Nanobody changes at the surface of an mRNA interferase

The surface this nanobody covers has three parts: a helix near the target's C-terminus, the short tail that follows it, and a largely nonpolar loop from the middle of the chain. The target is an mRNA interferase from Gammaproteobacteria. Every structure and outcome here is computed, and none comes from a binding measurement.

Target sequence: MAYKRGGIYLANFNPSKGTEAGKIRPCVVMQSDLLNEAGHPSTTVLPLTTQLIDDAAPLRYRINSRDNLKTDSDIMLDQTRTIDNQRIKGNILTSLSNAEIIEVEMLWQTVLGFD

Starting nanobody: QVQLQESGGGLVQAGGSLRLSCAASGSSRSINIAGWYRQAPGKQRELVAAITSRGRAYYANSVKGRFTISRDNAANTVYLQMNSLKPEDTAVYYCNVFYRSSSAYLRRYWGQGTQVTVSS

Structure prediction before any mutation:
């Protein structure tokens, strides 16, 4: 299965430990499409939450509901996970626009200490 | 309080150039992430260009190759050089900066906007 960078899919994050995000929730694929197209068996993702926190950059990036993402959500930039592809279920819910991918990247680099 | 002073907008013929400046004051910290957004009449605001604290630049596809973002960290100033301007670049351009507000958070600030009008 070839997931697309910037695509938002449901994934099962259970079981979780401590402060890790659990549950079945949407996540955005941030892994390079080079790896995705080559069939890499795991995928690096950022989970979404509907427990919104305003003004929480760079830890949160707000996206509004659209397509099959039914509720306004925050991308949790401090909850990076690499997950087995079997955890990702169903069809794409929506995709980030090119502009949104850029904004997520800039904030994510700050969280990861690359800026 | 953080203050952003934009300048450099105006009326220009298609094919012309403008340089926008955004000077930030009112904070003892340097700008972290900075960028330019624009909003044309009847459209939503869109990202035009952004630059990280280490100088990595990003551009919207519609302006790539024509616009250049840069920054002077000592002057807390961000620039947008706009070349080969087209009528579709007509918009109000807004400076946007992030400052670090704590160890974990950045705070976003917006300029008041500067009009760029490109005549055909």
């Amino acid at each position: 299965m070839a997931y697309k960078r910037g695509g938002i899919y449901l994934a099962n994050f259970n079981p979780s430990k401590g402060t890790e995000a659990g549950k079945i929730r949407p996540c955005v694929v941030m892994q390079s499409d080079l790896l995705n197209e080559a069939g890499h068996p795991s995928t690096t993702v950022l989970p979404l939450t509907t427990q919104l926190i305003d003004d929480a950059a760079p830890l949160r990036y707000r996206i509004n509901s659209r397509d099959n993402l039914k509720t306004d959500s925050d991308i949790m930039l401090d909850q990076t996970r690499t997950i087995d592809n079997q955890r990702i279920k169903g069809n794409i819910l929506t995709s980030l626009s090119n502009a949104e991918i850029i904004e997520v990247e800039m904030l994510w680099q700050t969280v990861l200490g690359f800026d | 309080q953080v203050q952003l002073q934009e300048s450099g907008g105006g009326l220009v013929q298609a094919g012309g150039s403008l340089r926008l400046s955004c000077a930030a004051s009112g904070s003892s910290r340097s700008i972290n992430i900075a960028g330019w957004y624009r909003q044309a009449p009847g459209k939503q605001r869109e990202l035009v260009a952004a630059i990280t604290s280490r100088g990595r630049a990003y551009y919207a596809n519609s302006v790539k190759g024509r616009f250049t973002i840069s920054r002077d960290n000592a002057a807390n100033t961000v620039y947008l050089q706009m070349n080969s301007l087209k009528p579709e670049d007509t918009a109000v351009y807004y400076c946007n900066v992030f400052y670090r507000s704590s160890s974990a958070y950045l705070r976003r600030y917006w300029g008041q906007g500067t009009q760029v009008t490109v005549s055909s």

Numbering runs sequentially along each chain and follows no antibody scheme. At the start, the binder's framework, CDR1 and CDR2 cover the target helix (N98 to T110), CDR2 also reaches the tail (F114 and D115), and CDR3 lies against the target loop (D55 to L59). Each candidate is made from the best design so far, called the parent, and compared with it.

1. The first candidate combines S53L and R56N in CDR2. In the parent, S53 only grazes target D115, while R56 hydrogen-bonds to target Q109. Computed binding stays about level, so the parent is retained. The leucine finds no lasting contact and the shorter asparagine just brushes Q109. Elsewhere, binder F98 now rests on target L107 and binder R108 forms a salt bridge with target E103. Either the lost hydrogen bond matters little or these gains offset it.

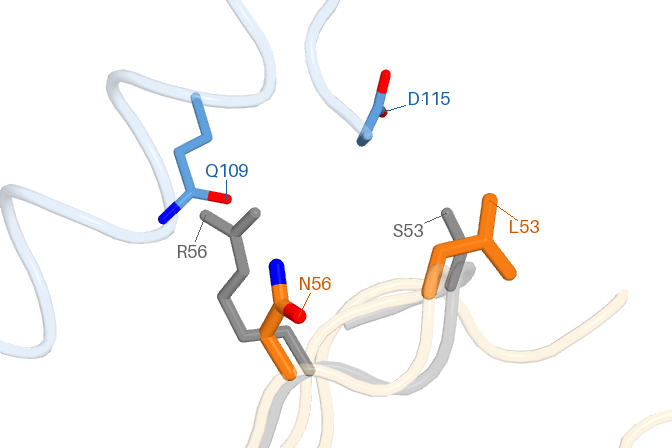
R56N and S53L near target Q109 and D115, with old side chains in gray, new ones in orange and target residues in blue. These views use one predicted model apiece and draw its polar contacts as dashes; the discussion ignores those that don't recur across predictions.

2. Y105V replaces a CDR3 tyrosine that lies against A56 and L59 of the target loop. Predicted affinity falls, and the change is dropped. The complex has no reliable modelled arrangement, so the valine's contacts are unknown. Valine is nonpolar but short and branched, and it probably cannot cover the patch that a broad ring does.

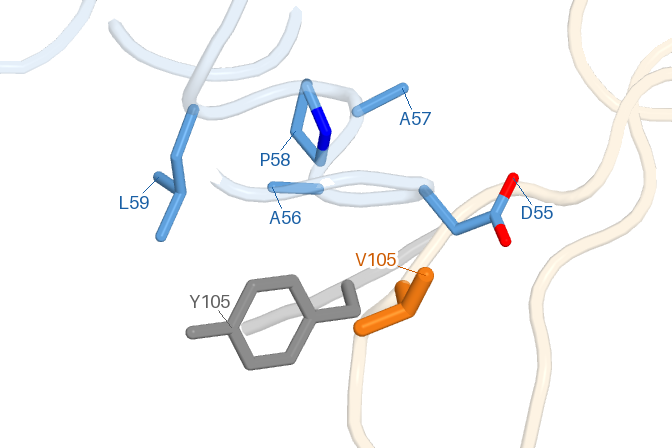
Y105V beside the target loop from D55 to L59.

3. Next come Y58W and L106I together. Binder Y58, in CDR2, sits on target I102. Binder L106, in CDR3, sits on target P58 and makes a backbone-to-backbone hydrogen bond with target A57. The pair is predicted to weaken binding greatly and is discarded. The binder cannot be placed with confidence, and this candidate alone cannot separate the effect of a bulkier ring from that of a reshaped aliphatic side chain.

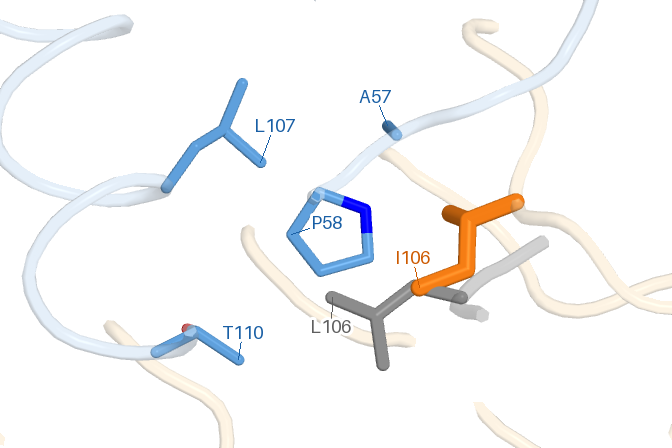
L106I with target A57, P58, L107 and T110.

4. Y58I swaps the binder's ring on target I102 for a branched aliphatic group. The predicted effect is negative, and tyrosine stays. Isoleucine still meets I102, and the salt bridge from binder R108 to target E103 appears, so the contacts do not readily explain the loss. A flat ring may simply cover the helix better.

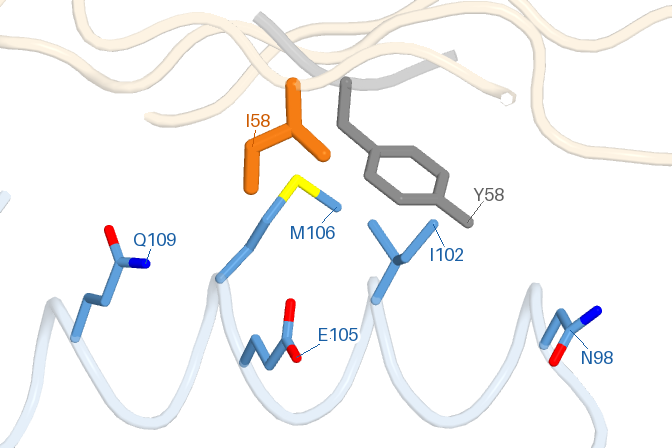
Y58I facing target N98, I102, E105, M106 and Q109.

5. L106I is now made alone, at the binder residue that contacts target P58 and pairs its backbone with target A57. Computed binding goes down sharply, and the parent stands. No dependable pose emerges. Isoleucine is an isomer of leucine, but it branches right beside the backbone, which could disturb both the hydrogen bond and the fit against proline. This change is enough to account for the loss in candidate 3, leaving Y58W unresolved.

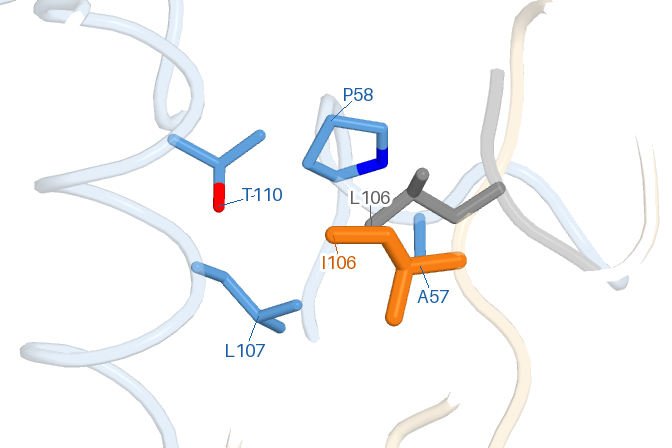
L106I shown with target residues A57, P58, L107 and T110.

6. This candidate pairs R54K with Y105E. Binder R54, in CDR2, lies along target D115 and hydrogen-bonds to its backbone, while binder Y105 covers target A56 and L59. Predicted affinity falls a long way, so neither change is kept. The placement is too uncertain to read contacts from. Lysine preserves the positive charge, whereas glutamate brings a negative one to a nonpolar patch. That makes the glutamate the likelier culprit, though it is not isolated here.

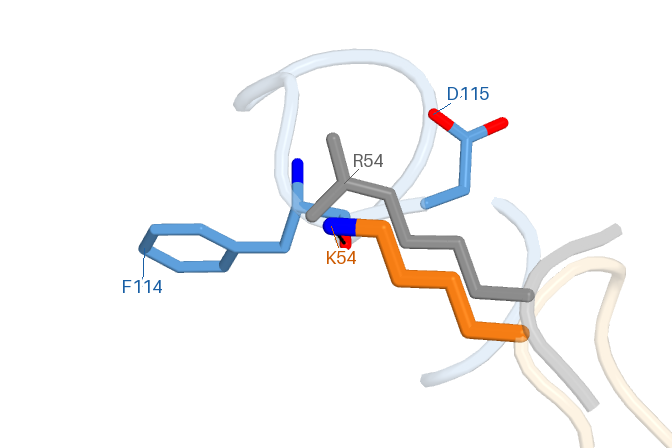
R54K next to target F114 and D115.

7. R56P puts proline in place of the CDR2 arginine that hydrogen-bonds to target Q109. The predicted effect is roughly neutral, and the parent is unchanged. Proline makes no persistent contact with the target. As in candidate 1, binder F98 settles on target L107 and binder R108 pairs with target E103. Two quite different replacements now suggest that the interface can do without the arginine's hydrogen bond.

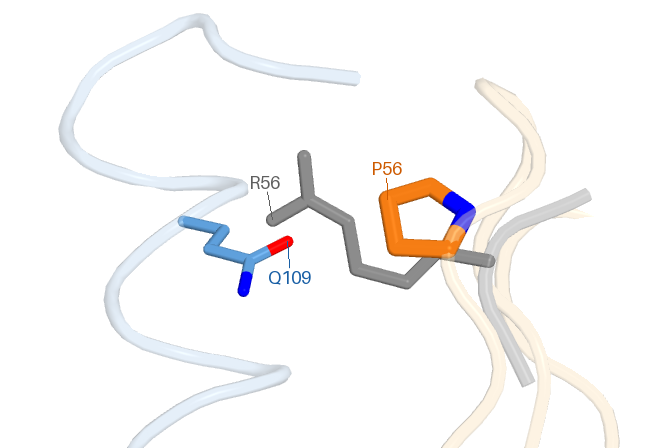
R56P near target Q109.

8. R54K returns, this time with Y105H, again altering the binder's contacts with target D115 and with target A56 and L59. The combination is expected to hurt and is set aside. Its pose is uncertain. The loss is smaller than in candidate 6, which differs only at binder position 105, so histidine seems less disruptive there than glutamate, perhaps because it is a mostly uncharged ring. The lysine's own effect remains unknown.

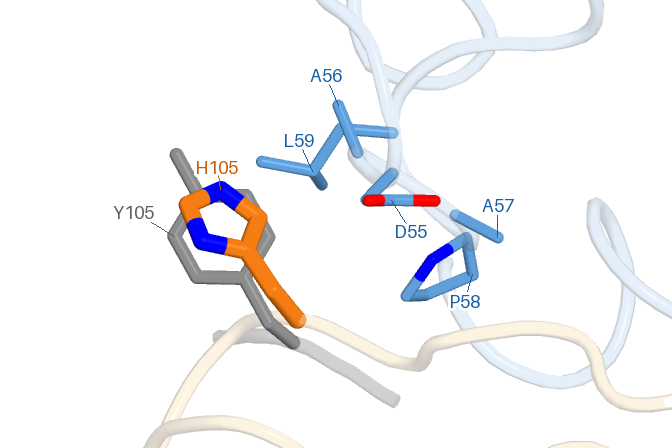
Y105H against target D55, A56, A57, P58 and L59.

9. F98M changes a CDR3 phenylalanine that makes only glancing contact with target A57 and L107. Computed binding goes up, and this candidate becomes the parent. Methionine touches the same residues just as lightly, so the contacts offer no explanation. One possibility is that a flexible nonpolar chain fits between the target's loop and helix more easily than a rigid ring.

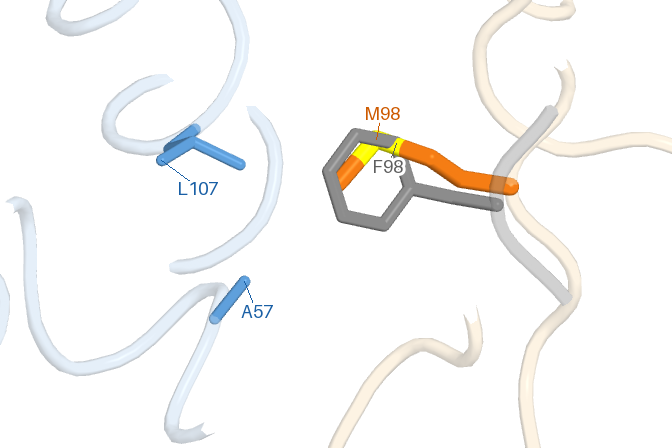
F98M with target A57 and L107.

10. Y105N puts a small amide where the binder's tyrosine covers target A56 and L59. It is predicted to weaken binding severely and is not carried forward. The asparagine leaves both residues and only skims target A57 and P58. Here the lost packing can be seen in the model, which supports the idea that this site needs a large side chain with a broad nonpolar face.

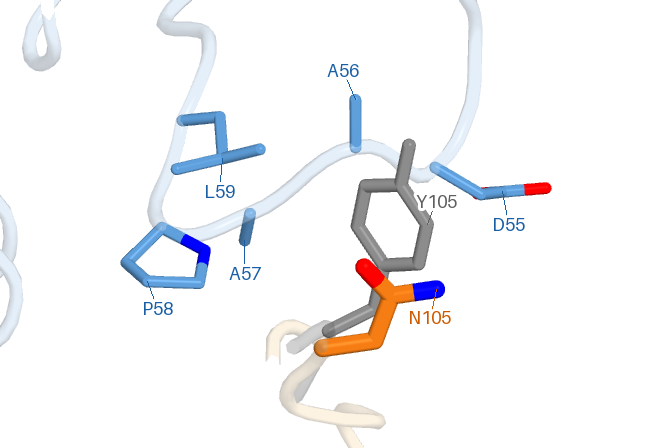
Y105N alongside target residues D55 to L59.

11. Y58V shortens a binder side chain that, in the current parent, spans target I102, E105 and M106. Predicted affinity falls, so the parent remains. Valine keeps I102 and M106 but does not reach E105, and a new contact between binder T52 and target M106 does not make up the difference. The tyrosine's reach across the helix appears to matter.

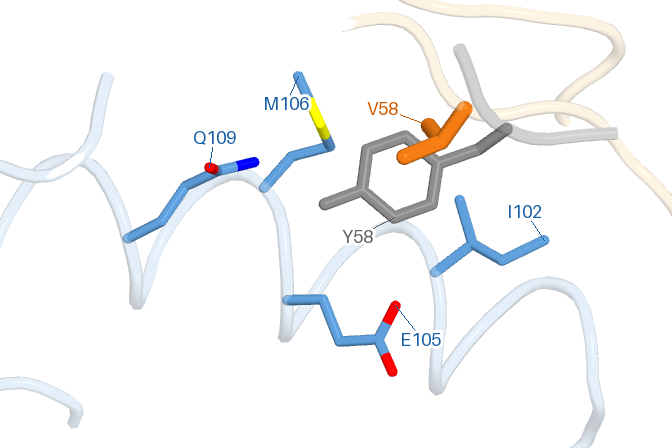
Y58V opposite target I102, E105, M106 and Q109.

12. R54F replaces the binder arginine that now lies on target F114 and D115 and hydrogen-bonds to their backbone. Computed binding hardly moves, and arginine is retained. Phenylalanine cannot make those hydrogen bonds, but it still rests on both residues, and binder Y58 gains a hydrogen bond to target Q109. A large side chain covering the tail may be sufficient here, with or without a charge.

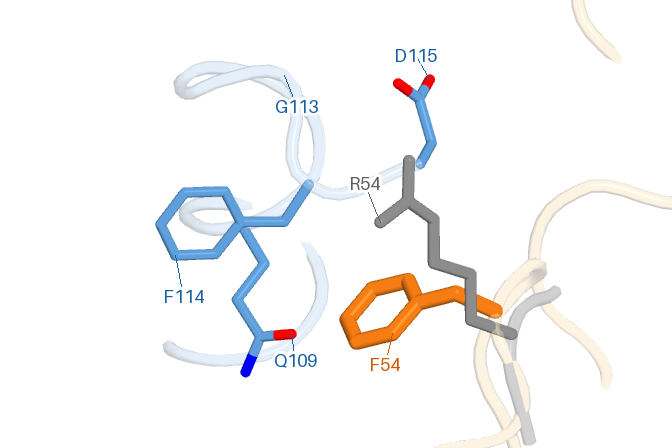
R54F among target Q109, G113, F114 and D115.

13. Y58I is tried again, now on the parent carrying F98M, where the tyrosine meets target I102, E105 and M106. The change is expected to hurt and is rejected. Like valine, isoleucine keeps I102 and M106 and loses E105. The rest of CDR2 shifts its contacts: binder T52 meets target D115, binder R56 hydrogen-bonds to target Q109 and the F114 backbone, and binder R54 loses its bond to the D115 backbone. These new contacts apparently cannot substitute for the ring.

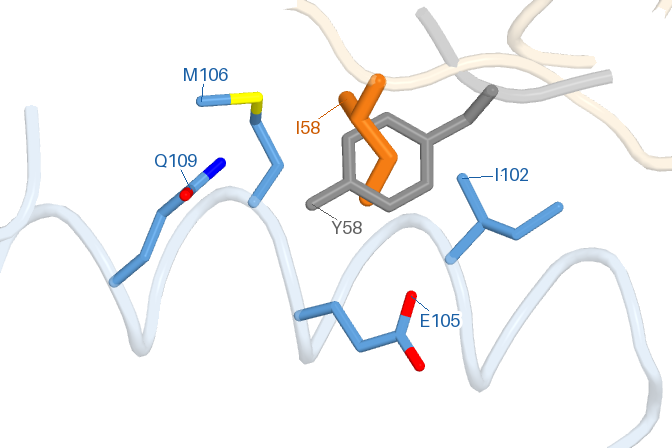
Y58I with target I102, E105, M106 and Q109.

14. Y58D and Y105E replace both the binder tyrosine on target I102, E105 and M106 and the one on target A56 and L59. The predicted effect is strongly negative, and both tyrosines stay. No trustworthy pose is found. Each change trades a ring for a carboxylate on a surface that already has acidic residues, so lost packing and charge repulsion are both plausible, but neither change can be blamed individually.

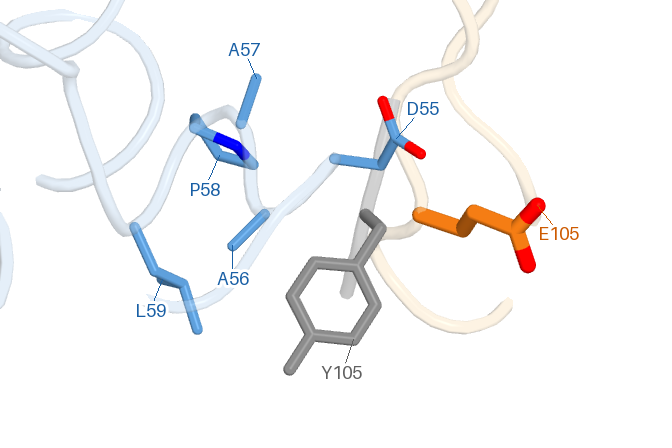
Y105E near target D55 to L59, with the variant laid onto the earlier design's pose.

15. Y105D alters only the binder ring that rests on target A56 and L59. Predicted affinity falls steeply, and the parent is kept. Again the binder has no well-defined placement. Aspartate is short and costly to strip of water, and target D55 is nearby. Since neutral asparagine also brings a large loss, missing nonpolar coverage may explain the result without any need for repulsion.

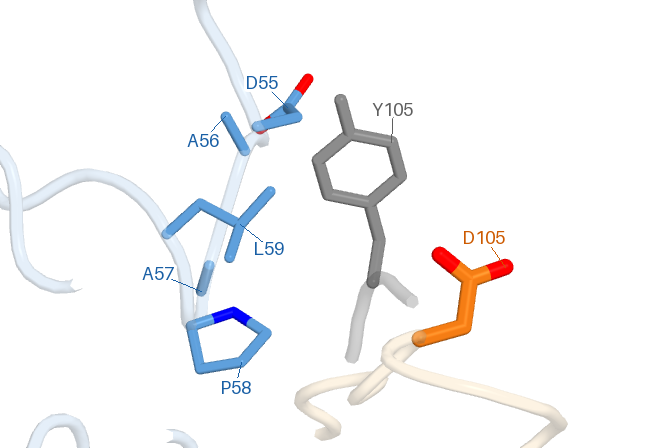
Y105D by the target loop, D55 through L59.

16. S102T and A104V each enlarge a small CDR3 residue. Binder S102 has no stable contact with the target, and binder A104 lightly brushes target A57 and P58. Together they are predicted to strengthen binding, and both pass into the new parent. Threonine remains clear of the target and valine brushes the same residues, but binder M98 now sits firmly on target L107. The branched side chains may steady CDR3 in a useful shape, although their separate contributions are unknown.

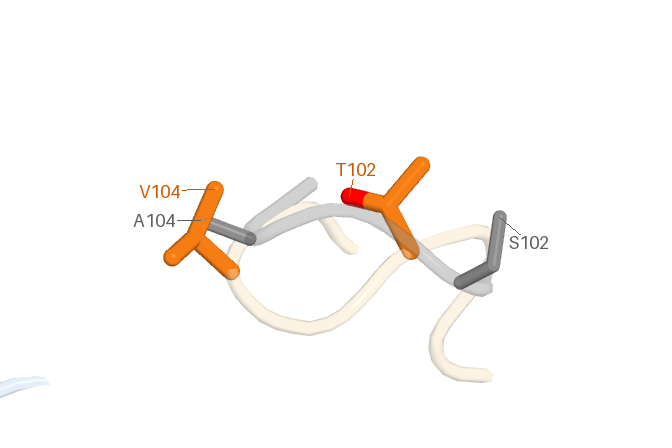
A104V and S102T, with no target residue close enough to be drawn.

17. I33V trims a CDR1 residue that lies on target M106. It comes with L106F, which enlarges the binder leucine that contacts target A57 and P58 and bonds to the A57 backbone. Computed binding goes down heavily, and both changes are discarded. The model gives no credible pose. Candidate 5 suggests that the leucine's site is sensitive to shape, so a ring may crowd it, but reduced packing on target M106 could also contribute.

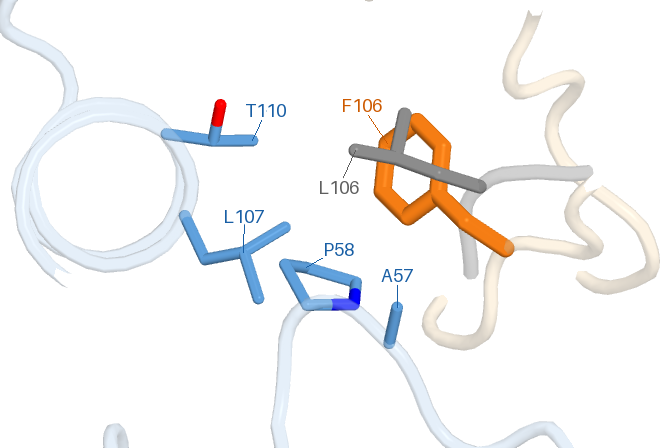
L106F near target A57, P58, L107 and T110.

18. S103P changes a CDR3 serine that has no consistent contact with the target. Predicted affinity rises, and the proline joins the parent. It does not engage the target either, so the benefit is presumably indirect. Proline restricts the backbone and may hold the following binder residues, V104 to L106, ready to meet the target loop.

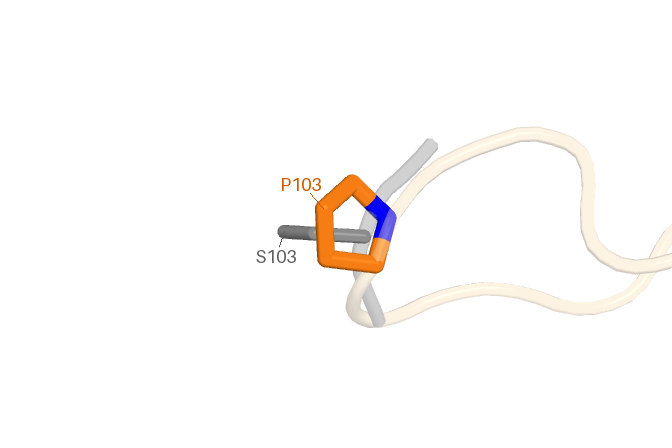
S103P, with no target residue near enough to appear.

19. N32D and V104I are made together. Binder N32, in CDR1, hydrogen-bonds to target D115, and binder V104 now leans on target L59. The predicted effect is negative and large, so the parent stands. The isoleucine keeps the L59 contact, but the new aspartate puts a negative charge close to D115, and binder L47 loses its contact with target A99. Repulsion is the more evident explanation, though neither change is tested alone.

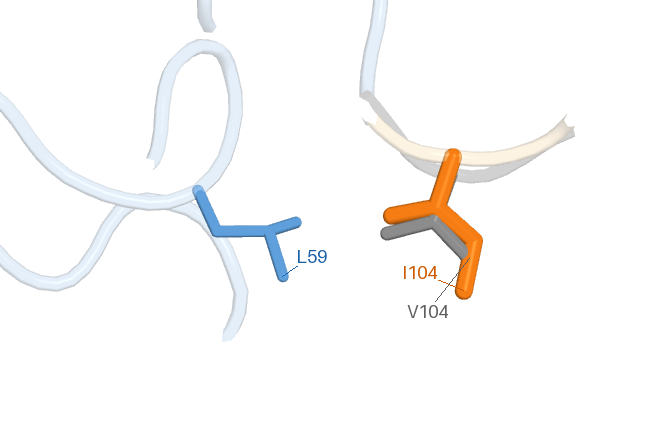
V104I next to target L59.

The best design overall is candidate 18, which carries F98M, S102T, S103P and A104V, all in CDR3. Its computed binding is far stronger than that of the starting nanobody, and its interface is modelled with confidence.

Final nanobody: QVQLQESGGGLVQAGGSLRLSCAASGSSRSINIAGWYRQAPGKQRELVAAITSRGRAYYANSVKGRFTISRDNAANTVYLQMNSLKPEDTAVYYCNVMYRSTPVYLRRYWGQGTQVTVSS

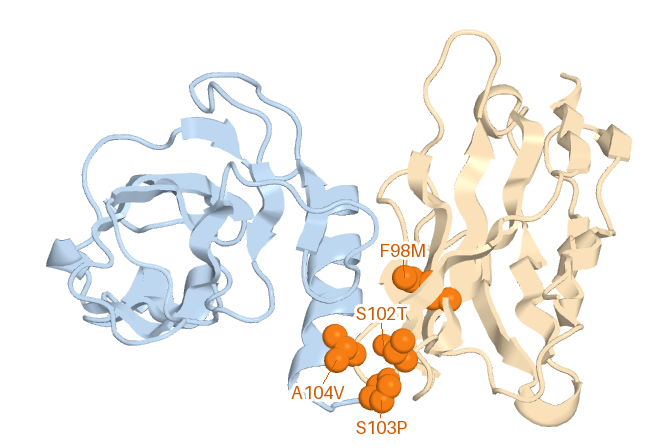
The whole final complex, with the target in pale blue, the binder in pale orange and the side chains that differ from the start as orange spheres.

At the target loop, the predictions favor a large aromatic at binder position 105, covering A56 and L59, and leucine at binder position 106, resting on P58 with its backbone bonded to A57. Valine at binder position 104 adds contact with L59. Just before it, the favored residues are proline at 103 and, as part of a paired change, threonine at 102, probably because they shape CDR3.

On the helix, the predictions favor tyrosine at binder position 58, which spans target I102, E105 and M106 and hydrogen-bonds to E105, and methionine at binder position 98, against target L107. Binder I33, L47 and A50 supply further nonpolar packing, and T52 meets target Q109. The target's acidic groups take donors and positive charges in the final model: binder Y37 and R108 at E103, and binder N32 and R100 at D115. Binder position 54 accepts arginine or phenylalanine over the tail, and positions 53 and 56 appear permissive.

The predictions argue against small or acidic side chains at binder position 105, branched aliphatics in place of either tyrosine at 58 or 105, and even a swap as conservative as isoleucine for the leucine at 106. With less certainty, they also disfavor a negative charge beside target D115.